# Side-chain substitutions in a minibinder for a grass expansin

The target is an expansin from the grass family, Poaceae.

Target sequence: MAAGMRFLQLFAAVLAFSFVPAKWRMWRQGGLRFTISGFNYFELVLVTNIAMSGSIKSMSVKGTNTAWIPMSQNWGANWQCLAGLKGQALSFAITSSGGQYKVFQDVVPAWWLFGQTFSTWQQFDY

Starting minibinder sequence: DKEVEELKRKFKEKMHKEIDVFGKRNGLSKEDIDQMKRNVNKIVDALMESPEREKYMKMFRKVLAQ

This is the structural model for those sequences.
Amino acid sequence: MAAGMRFLQLFAAVLAFSFVPAKWRMWRQGGLRFTISGFNYFELVLVTNIAMSGSIKSMSVKGTNTAWIPMSQNWGANWQCLAGLKGQALSFAITSSGGQYKVFQDVVPAWWLFGQTFSTWQQFDY
Amino acid sequence: DKEVEELKRKFKEKMHKEIDVFGKRNGLSKEDIDQMKRNVNKIVDALMESPEREKYMKMFRKVLAQ
């Protein structure tokens, strides 16, 4: 009795989750995550948790004290720039391969260190 | 002109050396390291042809002085 009730509850929960809007499911999974790697004046930004395994067409970064700086794609979802960004909050302007454009304002705090990952609540719609 | 080309060369050289250290430390393949270096070269060349080239020359000199 109890084991059958748990299986049915789990099955119902899976079905209920499948019926929620894609946007609501993305919010439950979180938004884009940004991992900052590299060394001073050389930044590699890895973007993960992109909805529906989407990809990025173009990306720019802005520090508190900088203009928007276009980034170059290295391999996979790693994007590179040469800039002095240490000690500055970072924003990203991203166009997805599907053509959506979003600005991720101040999603990396000024105290960031190389090797850290920062989660956001913003996500592309697919 | 001569100063610009020498500055570009020195900066690329320093960045390539630091990329080698970074790549070894992080277990990156030779292919990934080479791609990073190619992108550095491309970015440096583009920055020196941009309207903001004086800003980037100052940055390059600052990096080289350290």

All structures and effects on binding described here are computed predictions, not measurements.

## Helices 1 and 2 near the target's Y41, F42 and L82

The first variant carries F11E in helix 1 of the binder, where the phenylalanine only grazes the target's L82. Predicted binding is greatly reduced. The glutamate lies against the target's Y41 and hydrogen bonds to it, but the binder's I19 loses touch with target F39, and its V40 with target L82. A charge beside this hydrophobic patch probably costs more than the hydrogen bond repays.

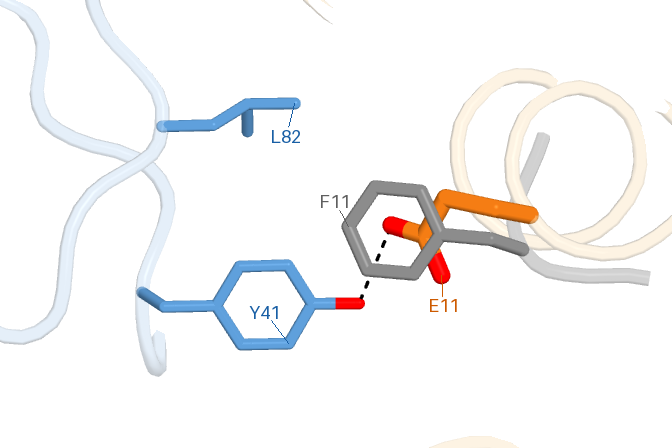
F11E beside the target's Y41 and L82, with the old side chain in gray, the new one in orange and target residues in blue. Dashes in these pictures mark polar contacts in a single prediction; the description keeps to bonds found in a majority of the models.

In helix 2, M36L replaces a methionine that rests against the target's F42 and W75. This variant comes out far behind in the prediction. Leucine keeps both partners, reaches target L44 and makes a backbone hydrogen bond to target Q80, so the contacts do not explain the loss. Its branched shape may fit less comfortably than a flexible, unbranched chain.

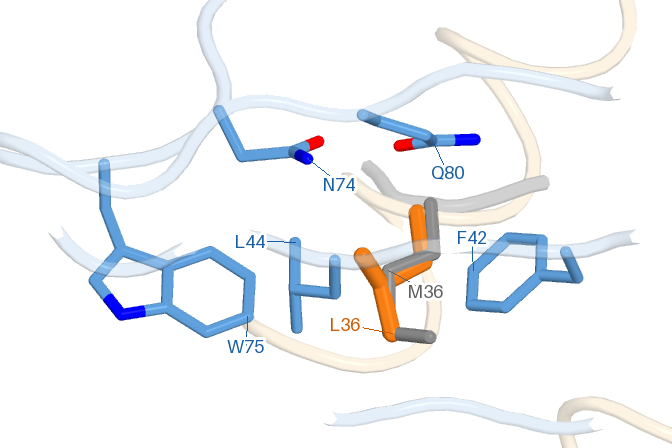
M36L among the target's F42, L44, N74, W75 and Q80.

Further along helix 2, V44A shortens a side chain that just brushes the target's L82. The substitution is predicted to be beneficial, and this variant becomes the parent sequence, the one on which further changes are made and judged. Alanine has no steady contact of its own, but the binder's F11 now settles against target L82 and its M15 against target F42. Removing bulk may let helix 1 sit more snugly.

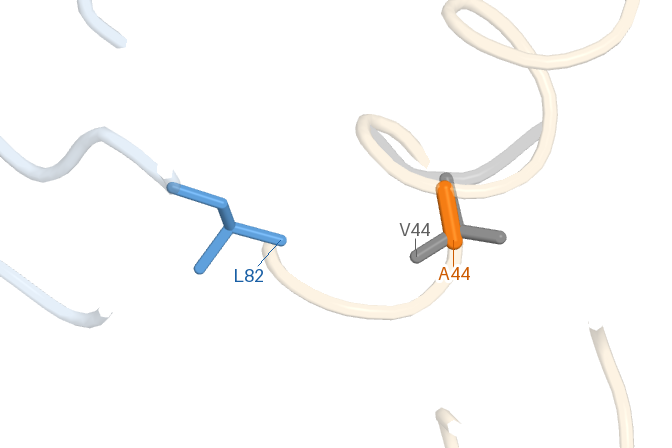
V44A next to the target's L82.

## Around the target's F39, L82 and Y41

E18L puts a leucine in place of the helix 1 glutamate that lies against the target's F39. The calculation strongly disfavors it. Leucine still touches F39, while the binder's M36 gains target L44 and its F22 loses target S37. A hydrophobic residue looks like a natural partner for an aromatic ring, but glutamate may already supply enough contact through its methylene groups while its charged tip faces water.

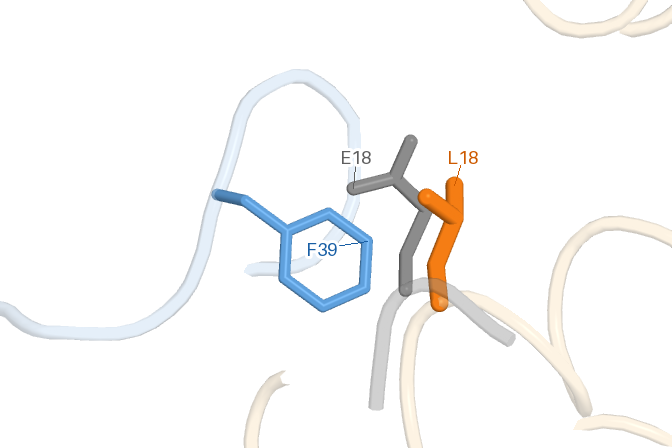
E18L beside the target's F39.

A44S adds a hydroxyl to the binder's alanine, which has no steady partner on the target. Predicted binding is essentially unchanged, and the parent sequence keeps alanine. Serine only skims the target's L82, suggesting that a little polarity is tolerated here in a small side chain.

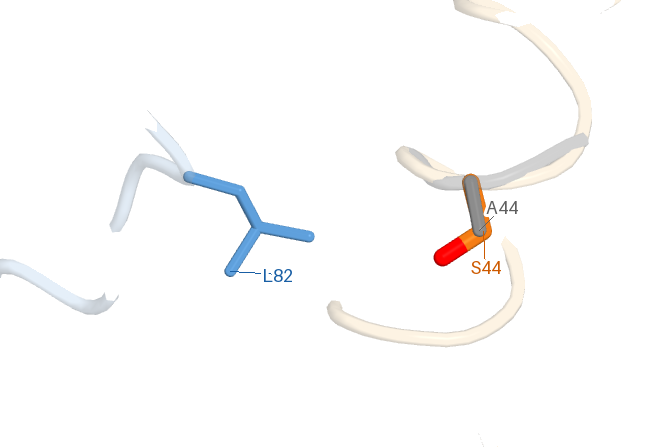
A44S near the target's L82.

In helix 3, M59I alters a methionine that leans on the target's Y41. The variant is markedly inferior by the score. Isoleucine also touches Y41 and nothing shifts elsewhere, so the contacts offer no explanation. One possibility is that a shorter side chain, branched next to the backbone, cannot follow the surface as methionine does.

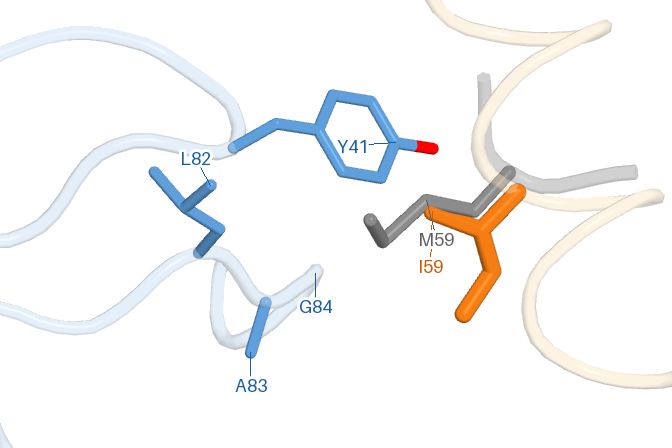
M59I with the target's Y41, L82, A83 and G84.

## The aromatic surface from W75 to F39

D32V replaces an aspartate that sits against the target's W75 near the beginning of helix 2. It comes out behind the parent sequence in the prediction. Valine keeps the tryptophan contact, and the binder's Q35, M36 and N39 pick up target W75, L44 and Q80, respectively. However, M36 loses W75 and the binder's F22 loses target S37, an exchange that appears to be a poor one.

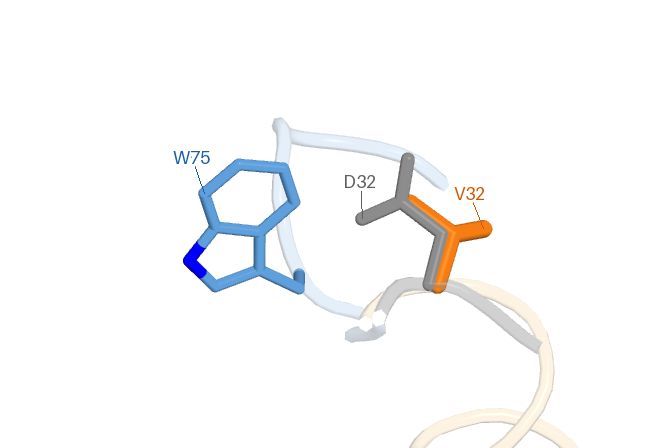
D32V beside the target's W75.

D32I tries a larger branched residue in place of the same aspartate next to target W75. Predicted binding is reduced. Isoleucine touches the ring too, but the binder's F22 again parts from target S37, and its N39 loses a hydrogen bond to target N74. The added bulk may nudge helix 2 out of position.

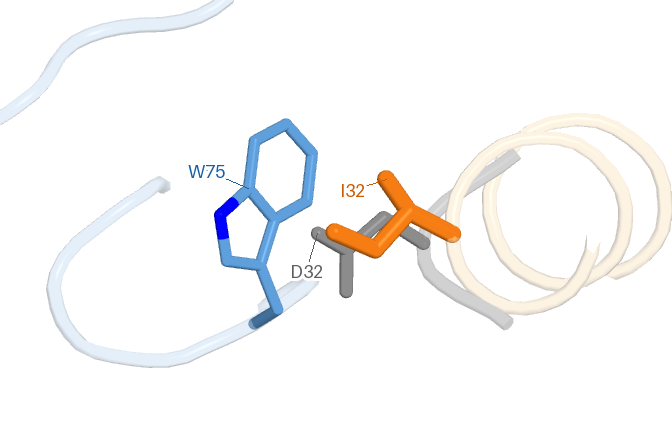
D32I next to the target's W75.

Back in helix 1, M15I changes a methionine that spans the target's F39 and F42. The substitution is predicted to be deleterious. Isoleucine holds F39 but not F42, and a new contact between binder N39 and target Q80 does not compensate. Methionine's length is probably what lets it reach both rings.

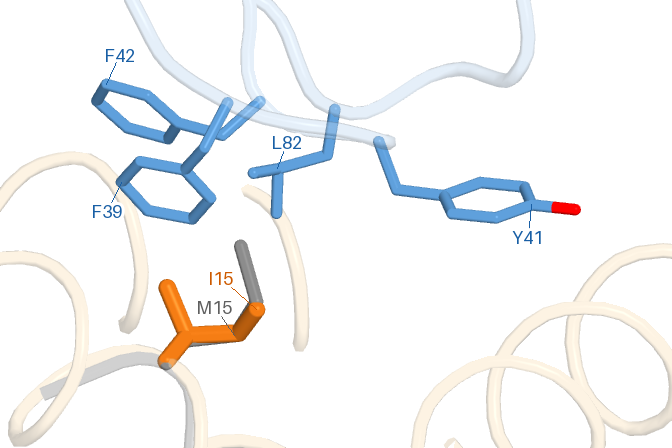
M15I among the target's F39, Y41, F42 and L82.

D32L returns to the binder aspartate beside target W75 with leucine, which suits a helix better than valine or isoleucine. The variant is inferior by the score. Leucine meets W75, but the binder's M36 trades that ring for target L44, and its F22 loses target S37. With all three hydrophobic replacements behind, branching near the backbone cannot be the whole story. Aspartate's charge or polarity likely matters, and acidic residues are generally comfortable in the first turn of a helix.

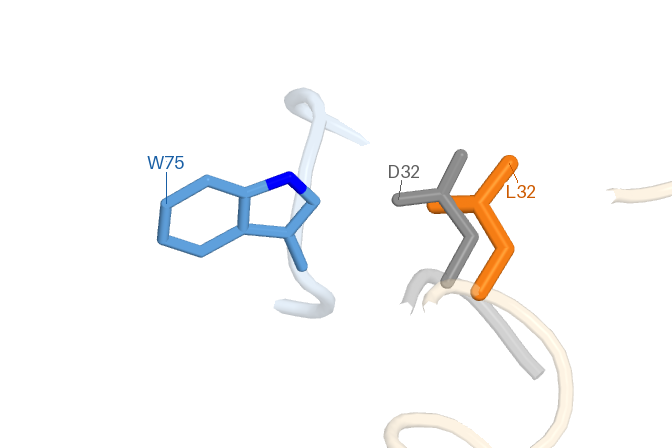
D32L with the target's W75.

E18M swaps the binder glutamate on target F39 for a similarly flexible but uncharged side chain. Predicted binding is sharply reduced. Methionine keeps F39 and the binder's N39 gains target Q80, but its F22 and M36 lose target S37 and W75, respectively. Since leucine fares similarly, the trouble seems to be loss of the charged group more than any particular shape.

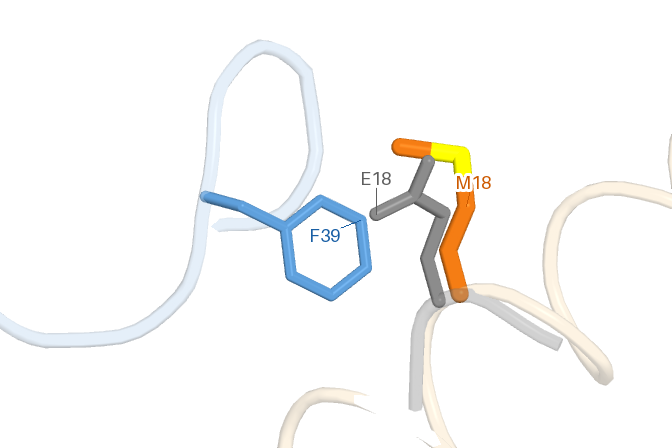
E18M next to the target's F39.

## Helix 2 along the strand bearing Q80 and L82

I43Q places an amide where the binder's isoleucine makes a hydrophobic contact with the target's L82. The calculation favors it, and it joins V44A in the parent sequence. Glutamine stays against L82 while hydrogen bonding to target S72 and to both the side chain and backbone of target Q80. The binder's L47 also reaches L82. The likely advantage is that glutamine suits a mixed surface, with a carbon stem for the leucine and a polar tip for its neighbors.

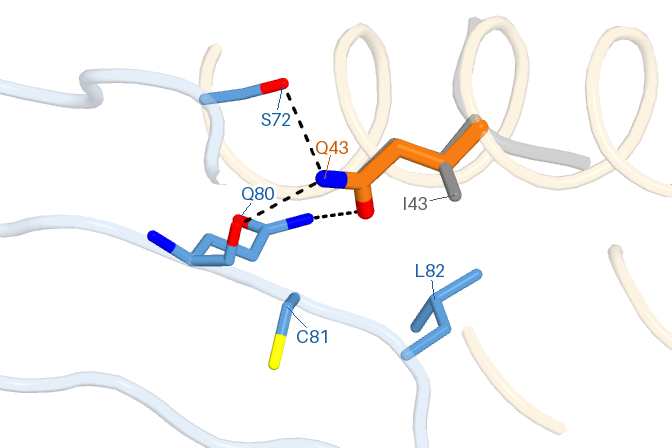
I43Q with the target's S72, Q80, C81 and L82.

A44I enlarges the binder's alanine, which in this parent sequence lightly brushes target L82. The variant falls far behind in the prediction. Isoleucine makes fuller contact with L82, but the binder's M15 loses target F42 and its M59 loses target A83. Bulk here seems to act as a wedge that holds the other helices away, consistent with alanine outranking valine and serine matching alanine.

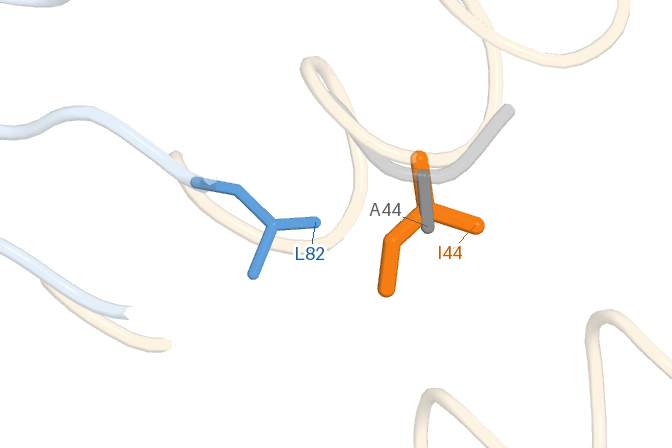
A44I beside the target's L82.

V40T exchanges a methyl group for a hydroxyl on a binder valine that touches the target's F42 and L82. The variant is superior by the score, so the parent sequence now carries V40T, I43Q and V44A. Threonine gives up F42, keeps L82 and forms a hydrogen bond to target Q80. It probably helps by offering that glutamine a polar partner with almost no change in size.

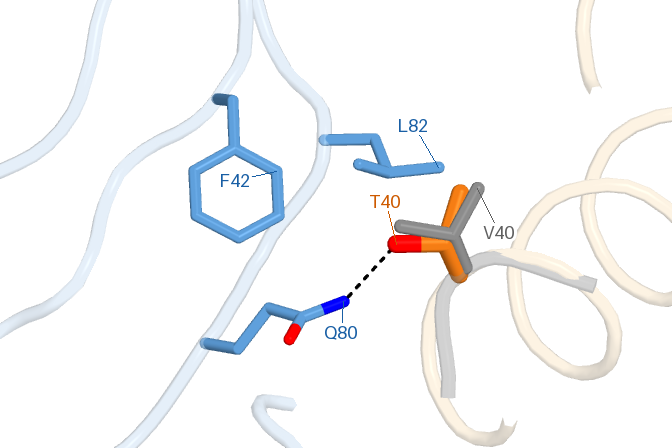
V40T among the target's F42, Q80 and L82.

## The binder's surface and connecting loop

K10R changes a helix 1 lysine that has no lasting contact with the target. It is predicted to be neutral and is not carried forward. Arginine finds no partner either, so one positive charge seems simply to stand in for another.

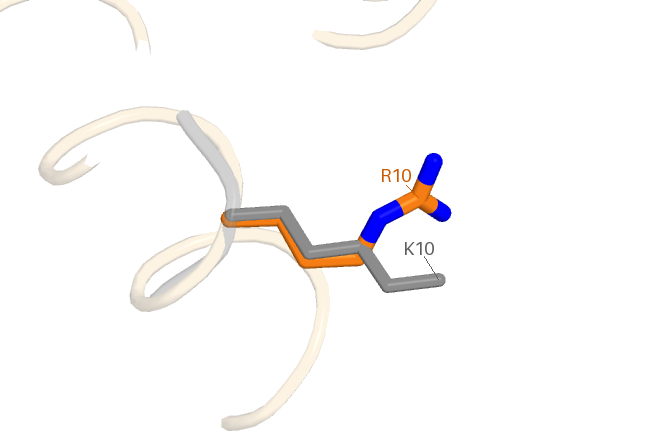
K10R, with no target residue close enough to be drawn.

In the loop between helices 1 and 2, L28I reshapes a leucine that rests on the target's W75. The variant comes out about level in the prediction, and leucine stays. Isoleucine keeps the same contact, perhaps because a loop can adjust to either shape.

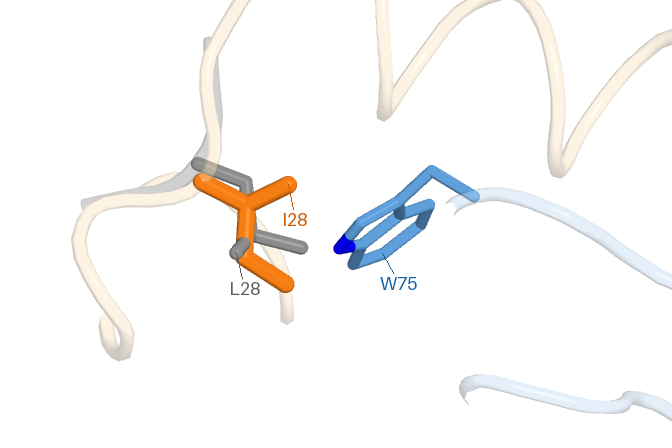
L28I next to the target's W75.

## The middle of helices 2 and 1

M36Q replaces the binder methionine that touches the target's F42 and W75 and now also makes a backbone hydrogen bond to target Q80. The calculation disfavors the change. Glutamine preserves all these interactions, so the contacts alone do not account for it. An amide is plausibly a poorer match for aromatic rings than a thioether, and together with M36L this suggests a need for a chain both nonpolar and unbranched.

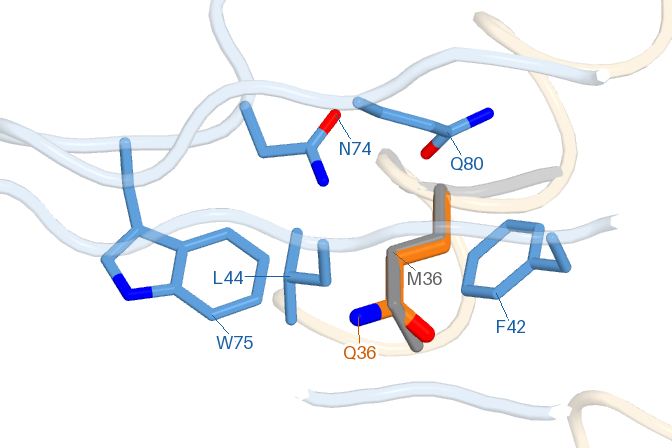
M36Q among the target's F42, L44, N74, W75 and Q80.

N39G removes a binder side chain that lies against target S72 and hydrogen bonds to target N74 and the backbone of target Q73. The substitution is predicted to be strongly deleterious. Glycine manages only a glancing contact with target Q80, although the binder's Q35 gains a hydrogen bond to the backbone of N74. Losing asparagine's polar network is the likely cause, and glycine's flexibility may also loosen the helix.

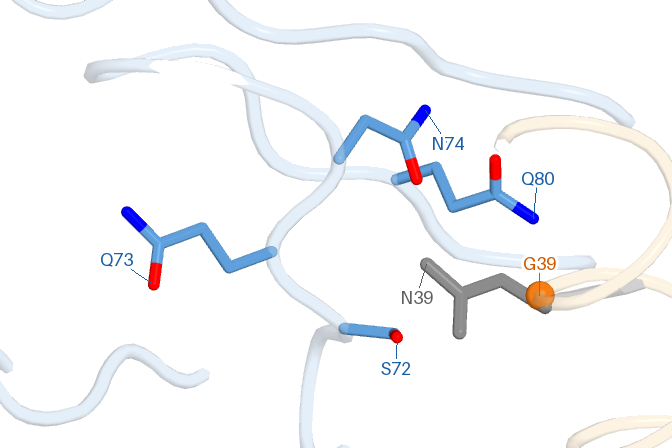
N39G with the target's S72, Q73, N74 and Q80.

E18K reverses the charge of the binder glutamate that lies on target F39. Predicted binding is about the same, and the parent sequence retains glutamate. Lysine maintains the F39 contact. Set beside leucine and methionine, which were tried on an earlier parent sequence, this suggests that the position prefers a carbon stem with a charged end of either sign.

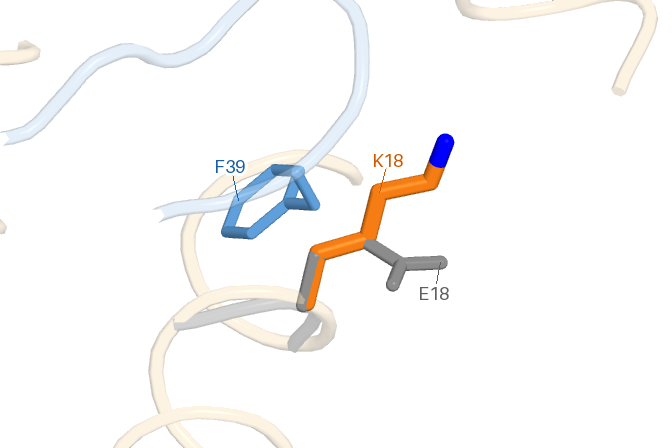
E18K beside the target's F39.

## The interface as a whole

The best design of the series combines V40T, I43Q and V44A. It comes out far ahead of the starting sequence in the prediction, and its interface is modelled with confidence.

Final minibinder sequence: DKEVEELKRKFKEKMHKEIDVFGKRNGLSKEDIDQMKRNTNKQADALMESPEREKYMKMFRKVLAQ

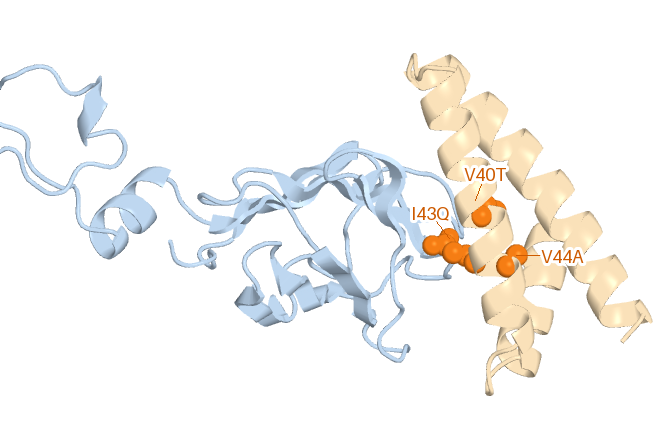
The whole final complex, with the target in pale blue, the binder in pale orange and the side chains that differ from the start as orange spheres.

The predictions favor a binder that covers this expansin's aromatic residues with well-fitted hydrophobic side chains. The binder's M15, I19 and F22 gather around target F39, with M15 and I19 also reaching target F42. Its M36 bridges target F42 and W75, its M59 and V63 meet target Y41, and its F11 rests on target L82. Long, flexible methionine is preferred at binder positions 15, 36 and 59 over the replacements tried, whereas loop position 28 accepts leucine or isoleucine.

Along the target's S72, Q73, N74 and Q80, the calculation favors neutral hydrogen-bonding partners on helix 2: asparagine at 39, threonine at 40 and glutamine at 43. Binder position 44 does best when small, as alanine or serine. Position 18 is best kept charged, as glutamate or lysine, and position 32 prefers aspartate to the aliphatic residues tried.

The changes to avoid in the binder, according to the predictions, are glutamate at 11, branched replacements for the interface methionines, an amide at 36, glycine at 39 and bulk at 44. Hydrophobic residues at 18 and 32 are disfavored too, even though both positions touch aromatic rings on the target.